Side-chain changes in a minibinder against a DUF2019 domain-containing protein

The site on this DUF2019 domain-containing protein from Myxococcota mixes aromatic and aliphatic side chains with acidic and basic ones. A binder must cover the nonpolar groups while leaving the charges access to water or a partner. The design examined here is a 64-residue helical minibinder. All structures are predicted, and every outcome is computed from their interfaces rather than measured.

Target: MEQLEELAEKFAHHTAEQTDAIFRGDARTGNRHAKQRIATFKKLRAHGNAGRDALAMLLTHPRMDVRGMAAVYLLRYRTAEAKAVLLEIAKGEGLAAFEASEALKRWEEGTWALDPAEDAAGQPEAPRTAPPSKRSRPRTEHAASDRRRGSKRDKPGG

Starting binder: DDDDDDDDEEFEDELLAELADLPEPLRKFLKKMLAKDKGSAKRARQIVKALKNWLQWFYKLFRQ

Predicted starting complex, target first:
């Protein structure tokens, strides 16, 4: 457990450092942190659901970029939670908001490719389950009482 | 600073050309940020280059 919490903290750290490096114009430093974030995720993934649970603790992180990156990596495993985080971030502006919008778009289009299962089996075991876009409204509106019926000029007697 | 006509216009034109490959939300965000900082065109290009580099890492998530 401590190993997992330390890995989640490293994931957050490298995410934040990459963001800061981008806005310093320092692509080299940003690349280094991107590589370390990916390596950290691979270690978390190796712990299975326990690693995903540790990463999910970042969904409430105070930094928007950290919340968004964690959600991106969790979309296949914690779909509803990750989508909720990304939708909130996408309301804002900036790099994290763009990231969230693109991740949501690609997830809904079915072009999501981040899949730890491809590393192990070559075929993702469970392509994302259908997004939890429930039916829009289970309540049937019985407002069949028409409201645009204000004139009755077309009576058959008429 | 003579109404900042030539230098600002050329800076904005070059910046817009550098931004042309970016998605519109990022382009709008960067324009606001760089206008607030009033940085040099060289500094702005460095930031755009780092952002384009970041997009390559991000696009690896969507390789289709």
């Amino acid at each position: 457990m401590e190993q997992l919490e330390e890995l989640a903290e490293k994931f957050a750290h490298h995410t934040a450092e990459q963001t800061d490096a981008i806005f310093r114009g320092d692509a080299r430093t940003g690349n280094r942190h991107a590589k370390q974030r990916i390596a950290t995720f691979k270690k978390l993934r190796a712990h299975g659901n326990a690693g995903r649970d540790a990463l999910a603790m970042l969904l409430t992180h105070p930094r928007m970029d950290v919340r968004g990156m964690a959600a991106v990596y969790l979309l296949r495993y914690r779909t509803a939670e990750a989508k909720a985080v990304l939708l909130e971030i996408a309301k804002g502006e900036g790099l994290a908001a763009f990231e969230a919008s693109e991740a949501l778009k690609r997830w809904e289009e079915g072009t999501w490719a981040l899949d730890p299962a491809e590393d192990a089996a070559g075929q993702p075991e469970a392509p994302r389950t259908a997004p939890p876009s429930k039916r829009s409204r289970p309540r049937t509106e019985h407002a069949a009482s028409d409201r645009r019926r204000g004139s009755k000029r077309d009576k058959p007697g008429g | 600073d003579d109404d900042d006509d030539d230098d600002d216009e050329e800076f904005e034109d070059e910046l817009l050309a550098e931004l042309a490959d970016l998605p519109e939300p990022l382009r709008k965000f960067l324009k606001k940020m760089l206008a607030k900082d009033k940085g040099s065109a060289k500094r702005a290009r460095q930031i755009v280059k780092a952002l384009k580099n970041w997009l390559q890492w991000f696009y690896k998530l969507f390789r289709q």

Each step changes the template, meaning the best design so far, and is compared with it.

Step 1. P23W and M33F together leave predicted affinity about level. In a binder loop, W23 keeps the proline's contact with target F98 and extends to A97 and S101. In helix 3, F33 lies against target F23, as methionine did. Contacts elsewhere are both gained and lost, and neither change is kept.

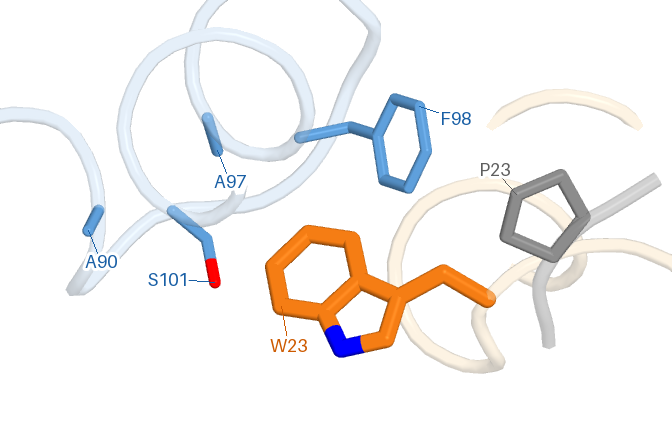
P23W near target A97, F98 and S101, with the old side chain gray, the new one orange and target residues blue. Dashes in these pictures mark polar contacts in a single prediction; the text follows the consensus of the predictions, so the two can differ.

Step 2. A50D with F62D has a strongly negative predicted effect and is discarded. In the template's helix 4, A50 sits against target I22, G25 and A27, while F62 covers target E102, A103, R106 and W112. The variant cannot be placed reliably. Burying a carboxylate could be costly at either position, but the two effects cannot be separated.

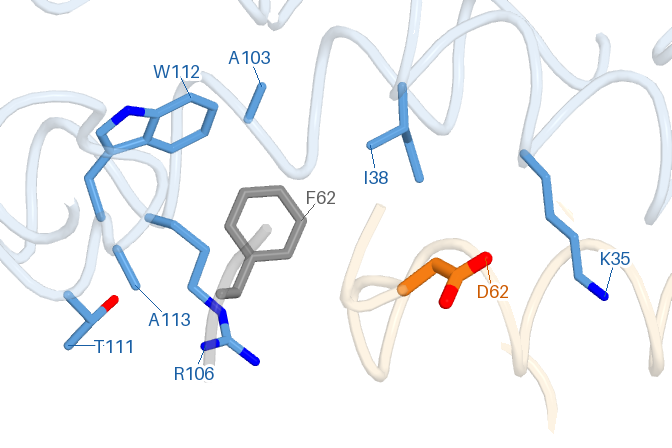
F62D laid onto the template's pose, with target A103, R106 and W112.

Step 3. W54Y and L55F, both in helix 4, are predicted to be harmless but offer no gain, so the template stands. Y54 retains the tryptophan's contacts with target Q18, I22, L95 and E99, hydrogen-bonds to E99 and loses F98. F55 adds target L95 to the leucine's contact with F98. The pair appears to redistribute coverage of the same patch.

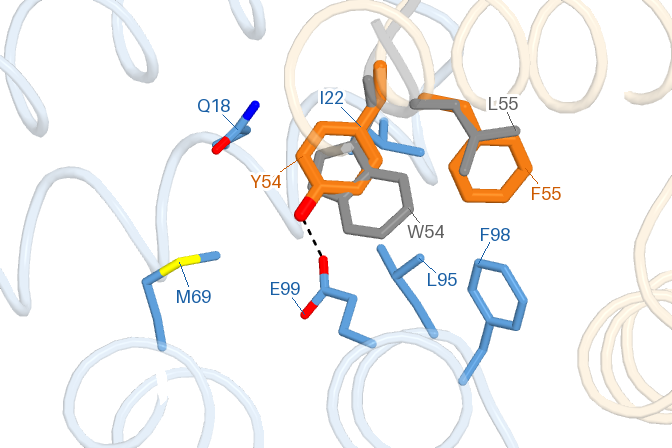
W54Y and L55F among target Q18, I22, L95, F98 and E99.

Step 4. With F29L, predicted affinity falls, and the change is dropped. The phenylalanine in helix 3 spans target F23, E93 and G94, whereas leucine no longer reaches E93. A new hydrogen bond from binder Y59 to target E102 does not compensate. The broad ring probably covers this surface better than a branched chain.

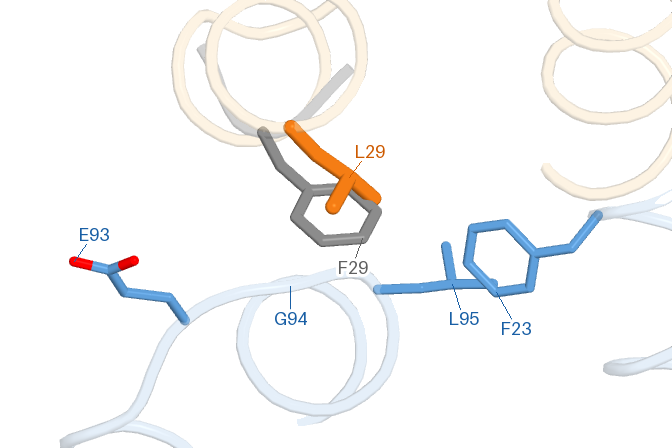
F29L beside target F23, E93, G94 and L95.

Step 5. P23M is predicted to be harmful and is not kept. The template's proline rests on target F98, but the methionine variant has no dependable binding mode. Methionine is also nonpolar, so the loss may reflect greater flexibility or the absence of a ring against F98.

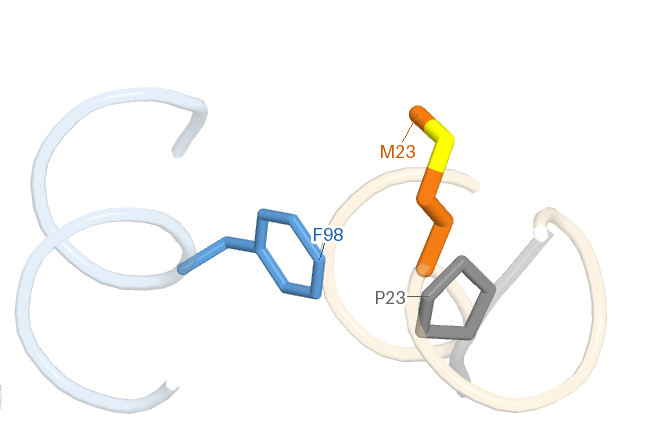
P23M with target F98.

Step 6. L26K brings a large predicted loss and is rejected. L26, in helix 3, contacts target L95 and F98, and with lysine the binder's placement becomes uncertain. A likely cause is the cost of stripping water from a charged group on a patch with no countercharge.

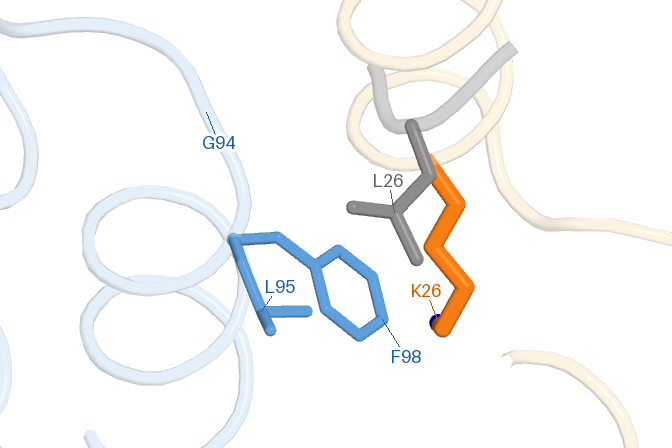
L26K superimposed on the template's pose, near target G94, L95 and F98.

Step 7. For R43Q with F58H, both in helix 4, the predicted effect is neutral. R43 only grazes target F23, while Q43 hydrogen-bonds to the backbone of target R24. H58 preserves the phenylalanine's contacts with target E99 and E102 and adds F98. A more polar ring seems acceptable beside these glutamates, but the template is unchanged.

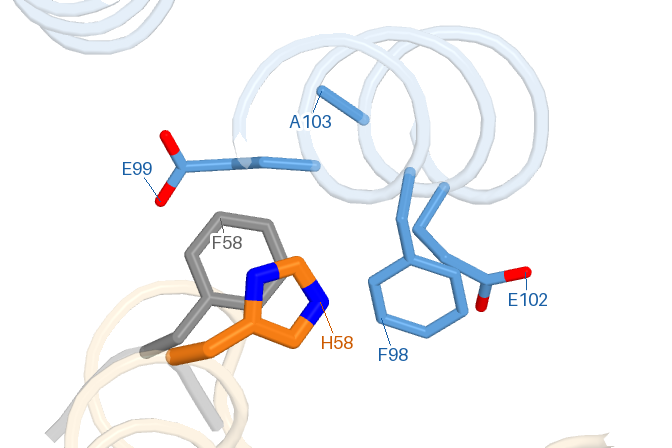
F58H next to target F98, E99 and E102.

Step 8. Predicted affinity falls with P23A, which is set aside. The proline that meets target F98 is gone, and no reliable complex emerges. Alanine and methionine both lack a ring, whereas the tryptophan tolerated in step 1 has one. A ring may therefore matter here, although tryptophan was tried only alongside M33F.

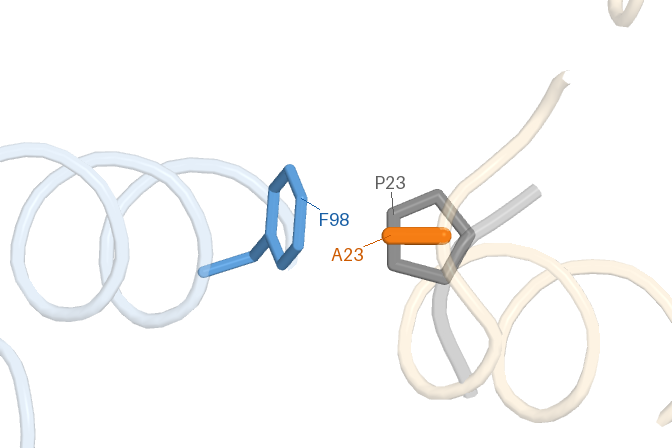
P23A with target F98.

Step 9. L26R has a negative predicted effect, though a smaller one than lysine, and is also discarded. The leucine's fit against target L95 and F98 gives way to an uncertain pose. Arginine can stack on aromatic rings, but its charge probably still suits this nonpolar patch poorly.

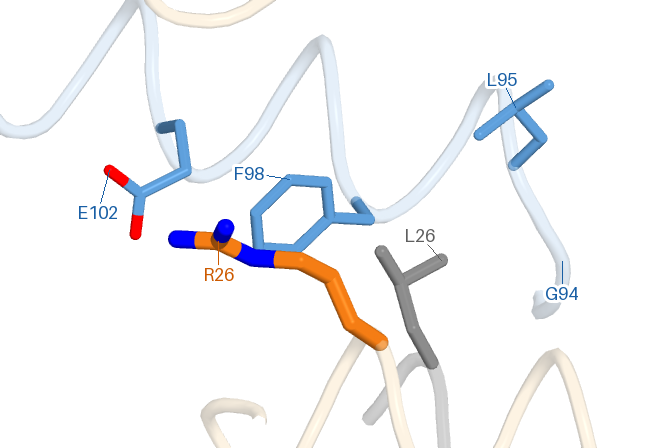
L26R placed on the template's pose, with target L95, F98 and E102.

Step 10. M33Y yields a predicted gain and enters the template. Both methionine and tyrosine contact target F23 from helix 3, so the contacts alone do not explain the difference. Aromatic packing may contribute, as may the hydroxyl, since phenylalanine here gave no gain when paired with P23W.

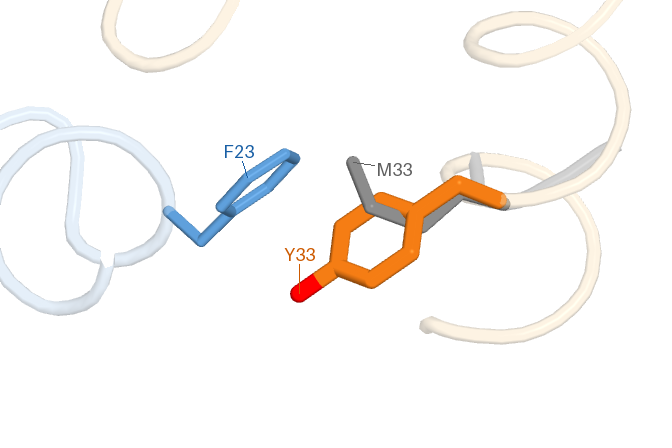
M33Y against target F23.

Step 11. R43Y makes no appreciable difference to predicted affinity and is not adopted. Arginine brushes target F23, and tyrosine is just as marginal against target R24. Small contact shifts occur further along helix 4. Position 43 seems too peripheral for a ring to bury much surface.

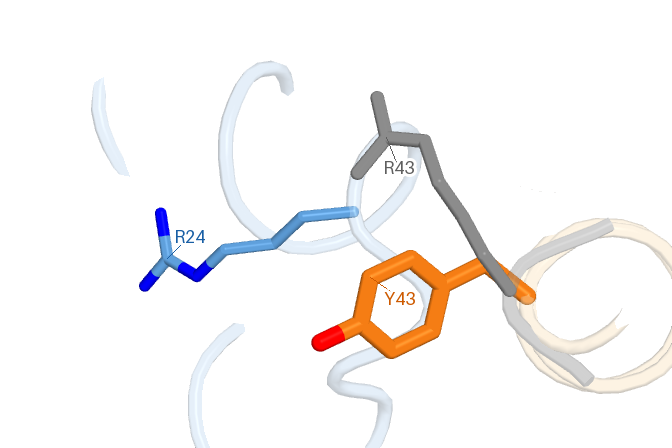
R43Y near target R24, with the old binder laid onto the new pose.

Step 12. I47V with L51K is predicted to be very harmful, and the template is retained. In helix 4, I47 contacts target F23, and L51 contacts target I22 and L95. The variant has no trustworthy pose. Placing lysine among nonpolar groups is the more plausible cause, but shortening the isoleucine may also contribute.

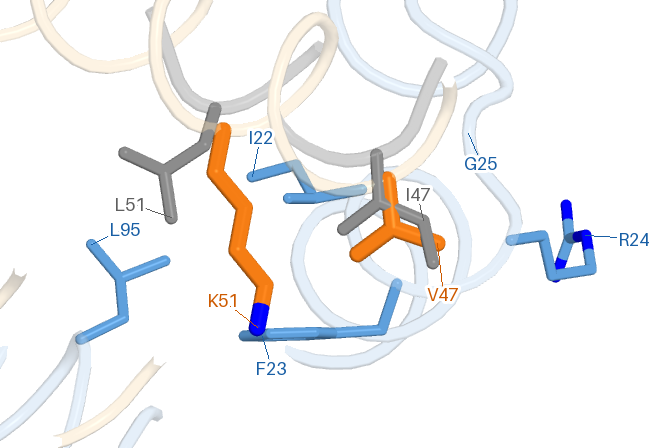
I47V and L51K overlaid on the template's pose, with target I22, F23 and L95.

Step 13. Combining R43Q and Q46R leaves predicted affinity essentially unchanged. Q43 again replaces a glancing contact with a hydrogen bond to the backbone of target R24. One turn along helix 4, R46 meets target G25, as glutamine did. A hydrogen bond at this edge may only replace one to water, and the pair is not carried forward.

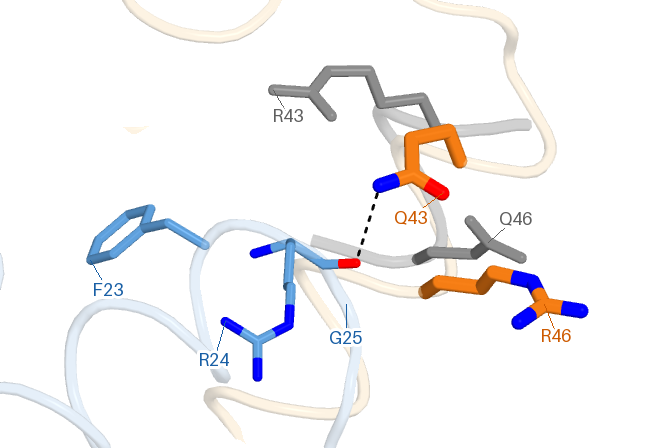
R43Q and Q46R beside target F23, R24 and G25.

Step 14. With F62I, predicted affinity rises sharply, and the variant becomes the template. Near the end of helix 4, isoleucine keeps the contacts with target R106 and W112 and the backbone hydrogen bond to target A113, while losing A103. Binder Y33 gains a hydrogen bond to the backbone of target F23, and binder Y59 gains one to target E102, although some packing is lost elsewhere. The smaller side chain may let the whole binder settle more favorably.

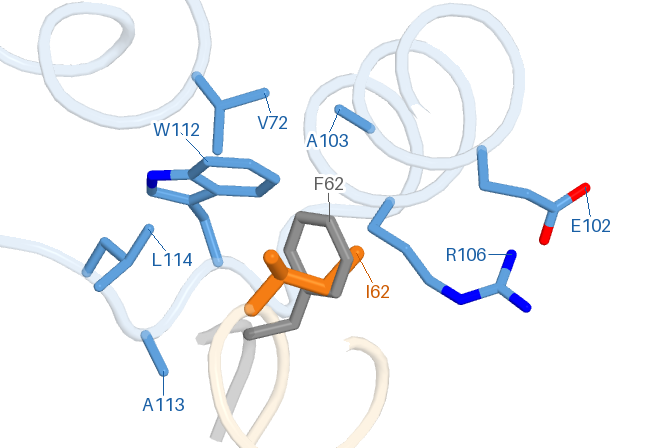
F62I among target A103, R106, W112 and A113.

Step 15. The predicted effect of L26N is strongly negative, so leucine stays. Asparagine still touches target F98 but loses L95, and binder F29 loses target E93. Because a neutral amide also fares poorly, the losses at position 26 probably reflect polarity and poorer nonpolar packing, beyond charge alone.

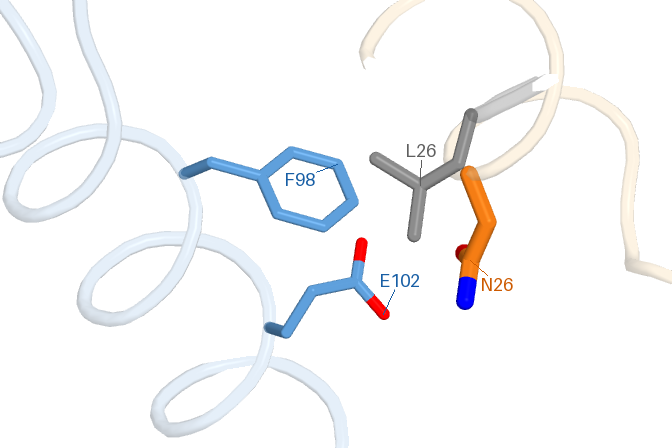
L26N near target F98 and E102, with the old binder superimposed on the new pose.

Step 16. Q46R with L51F is predicted to be helpful, and both changes join the template. F51 adds target I22 to the contacts that leucine makes in this template with target F23 and L95. R46 only skims target R24 and G25, where glutamine rested on G25. Fuller nonpolar packing by F51 is the likelier source of the gain, but neither change is tested alone.

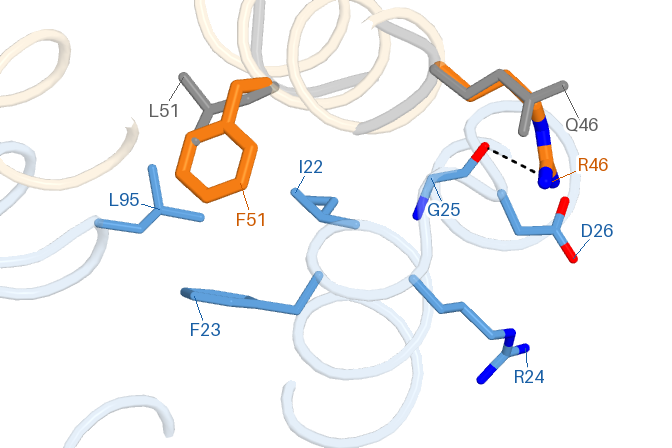
L51F and Q46R with target I22, F23, R24, G25 and L95.

Step 17. Q64N produces neither a predicted gain nor a predicted loss, and is left out. Both amides make only slight contact with target A113 from the binder's C-terminus, where side-chain length probably matters little.

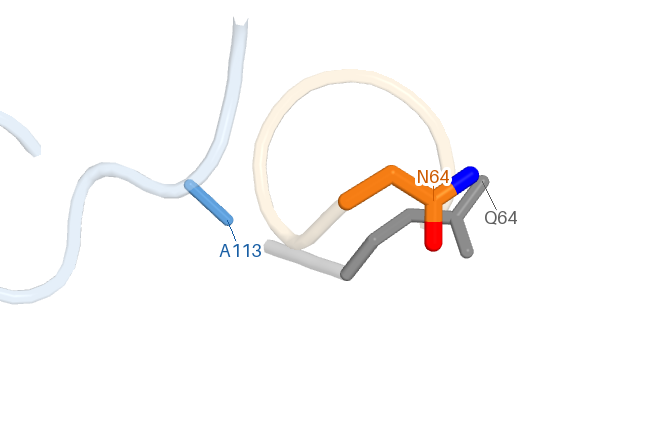
Q64N near target A113, with the old binder overlaid on the new pose.

Step 18. L61F lowers predicted affinity and is not retained. In helix 4, leucine contacts target I38, Y73 and L114, whereas phenylalanine loses I38. Binder W54 and Y59 also lose their hydrogen bonds to target E99 and E102, respectively, despite some new packing nearby. The larger ring may shift the helix away from these partners.

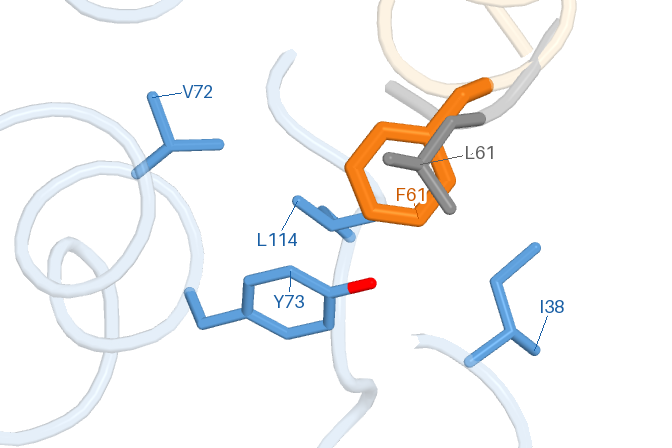
L61F among target I38, V72, Y73 and L114.

The best design overall is the template from step 16, carrying M33Y, Q46R, L51F and F62I. Its modelled interface is confident, and its predicted gain over the start is large.

Final binder: DDDDDDDDEEFEDELLAELADLPEPLRKFLKKYLAKDKGSAKRARRIVKAFKNWLQWFYKLIRQ

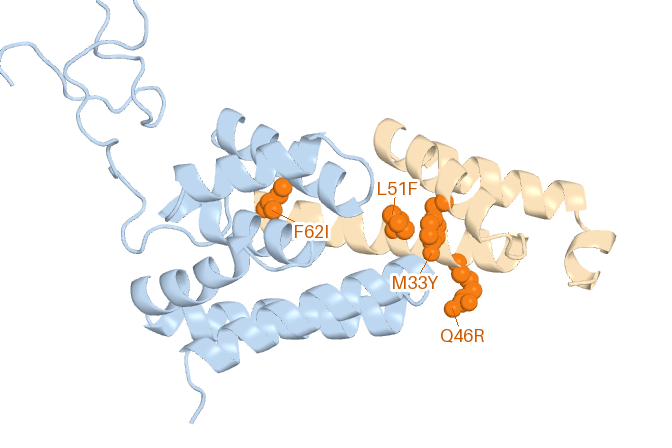
The final complex, with the target pale blue, the binder pale orange and side chains that differ from the start as orange spheres.

The predictions favor nonpolar coverage of target I22, F23, L95 and F98. On the binder, this means leucine at 26, phenylalanine at 29, tyrosine at 33 and a large nonpolar residue such as phenylalanine at 51, with proline or possibly another ring at 23. Near target I38, Y73 and W112, branched aliphatic side chains are favored: leucine at 61 and isoleucine at 62 both outperform phenylalanine.

Between these regions, binder A50, W54 and W57 line the helix 4 face of the interface. Polar links in the final model join binder K32 to target E93, N53 to N31, W54 to E99 and Y59 to E102, although their individual contributions are untested. Binder positions 43, 46 and 64 appear more permissive.

The predictions argue against charged or polar residues at binder position 26, alanine or methionine at 23, a smaller side chain at 29 and extra bulk at 61. Aspartate at 50 or 62 and lysine at 51 are also best avoided, though that evidence comes only from paired changes.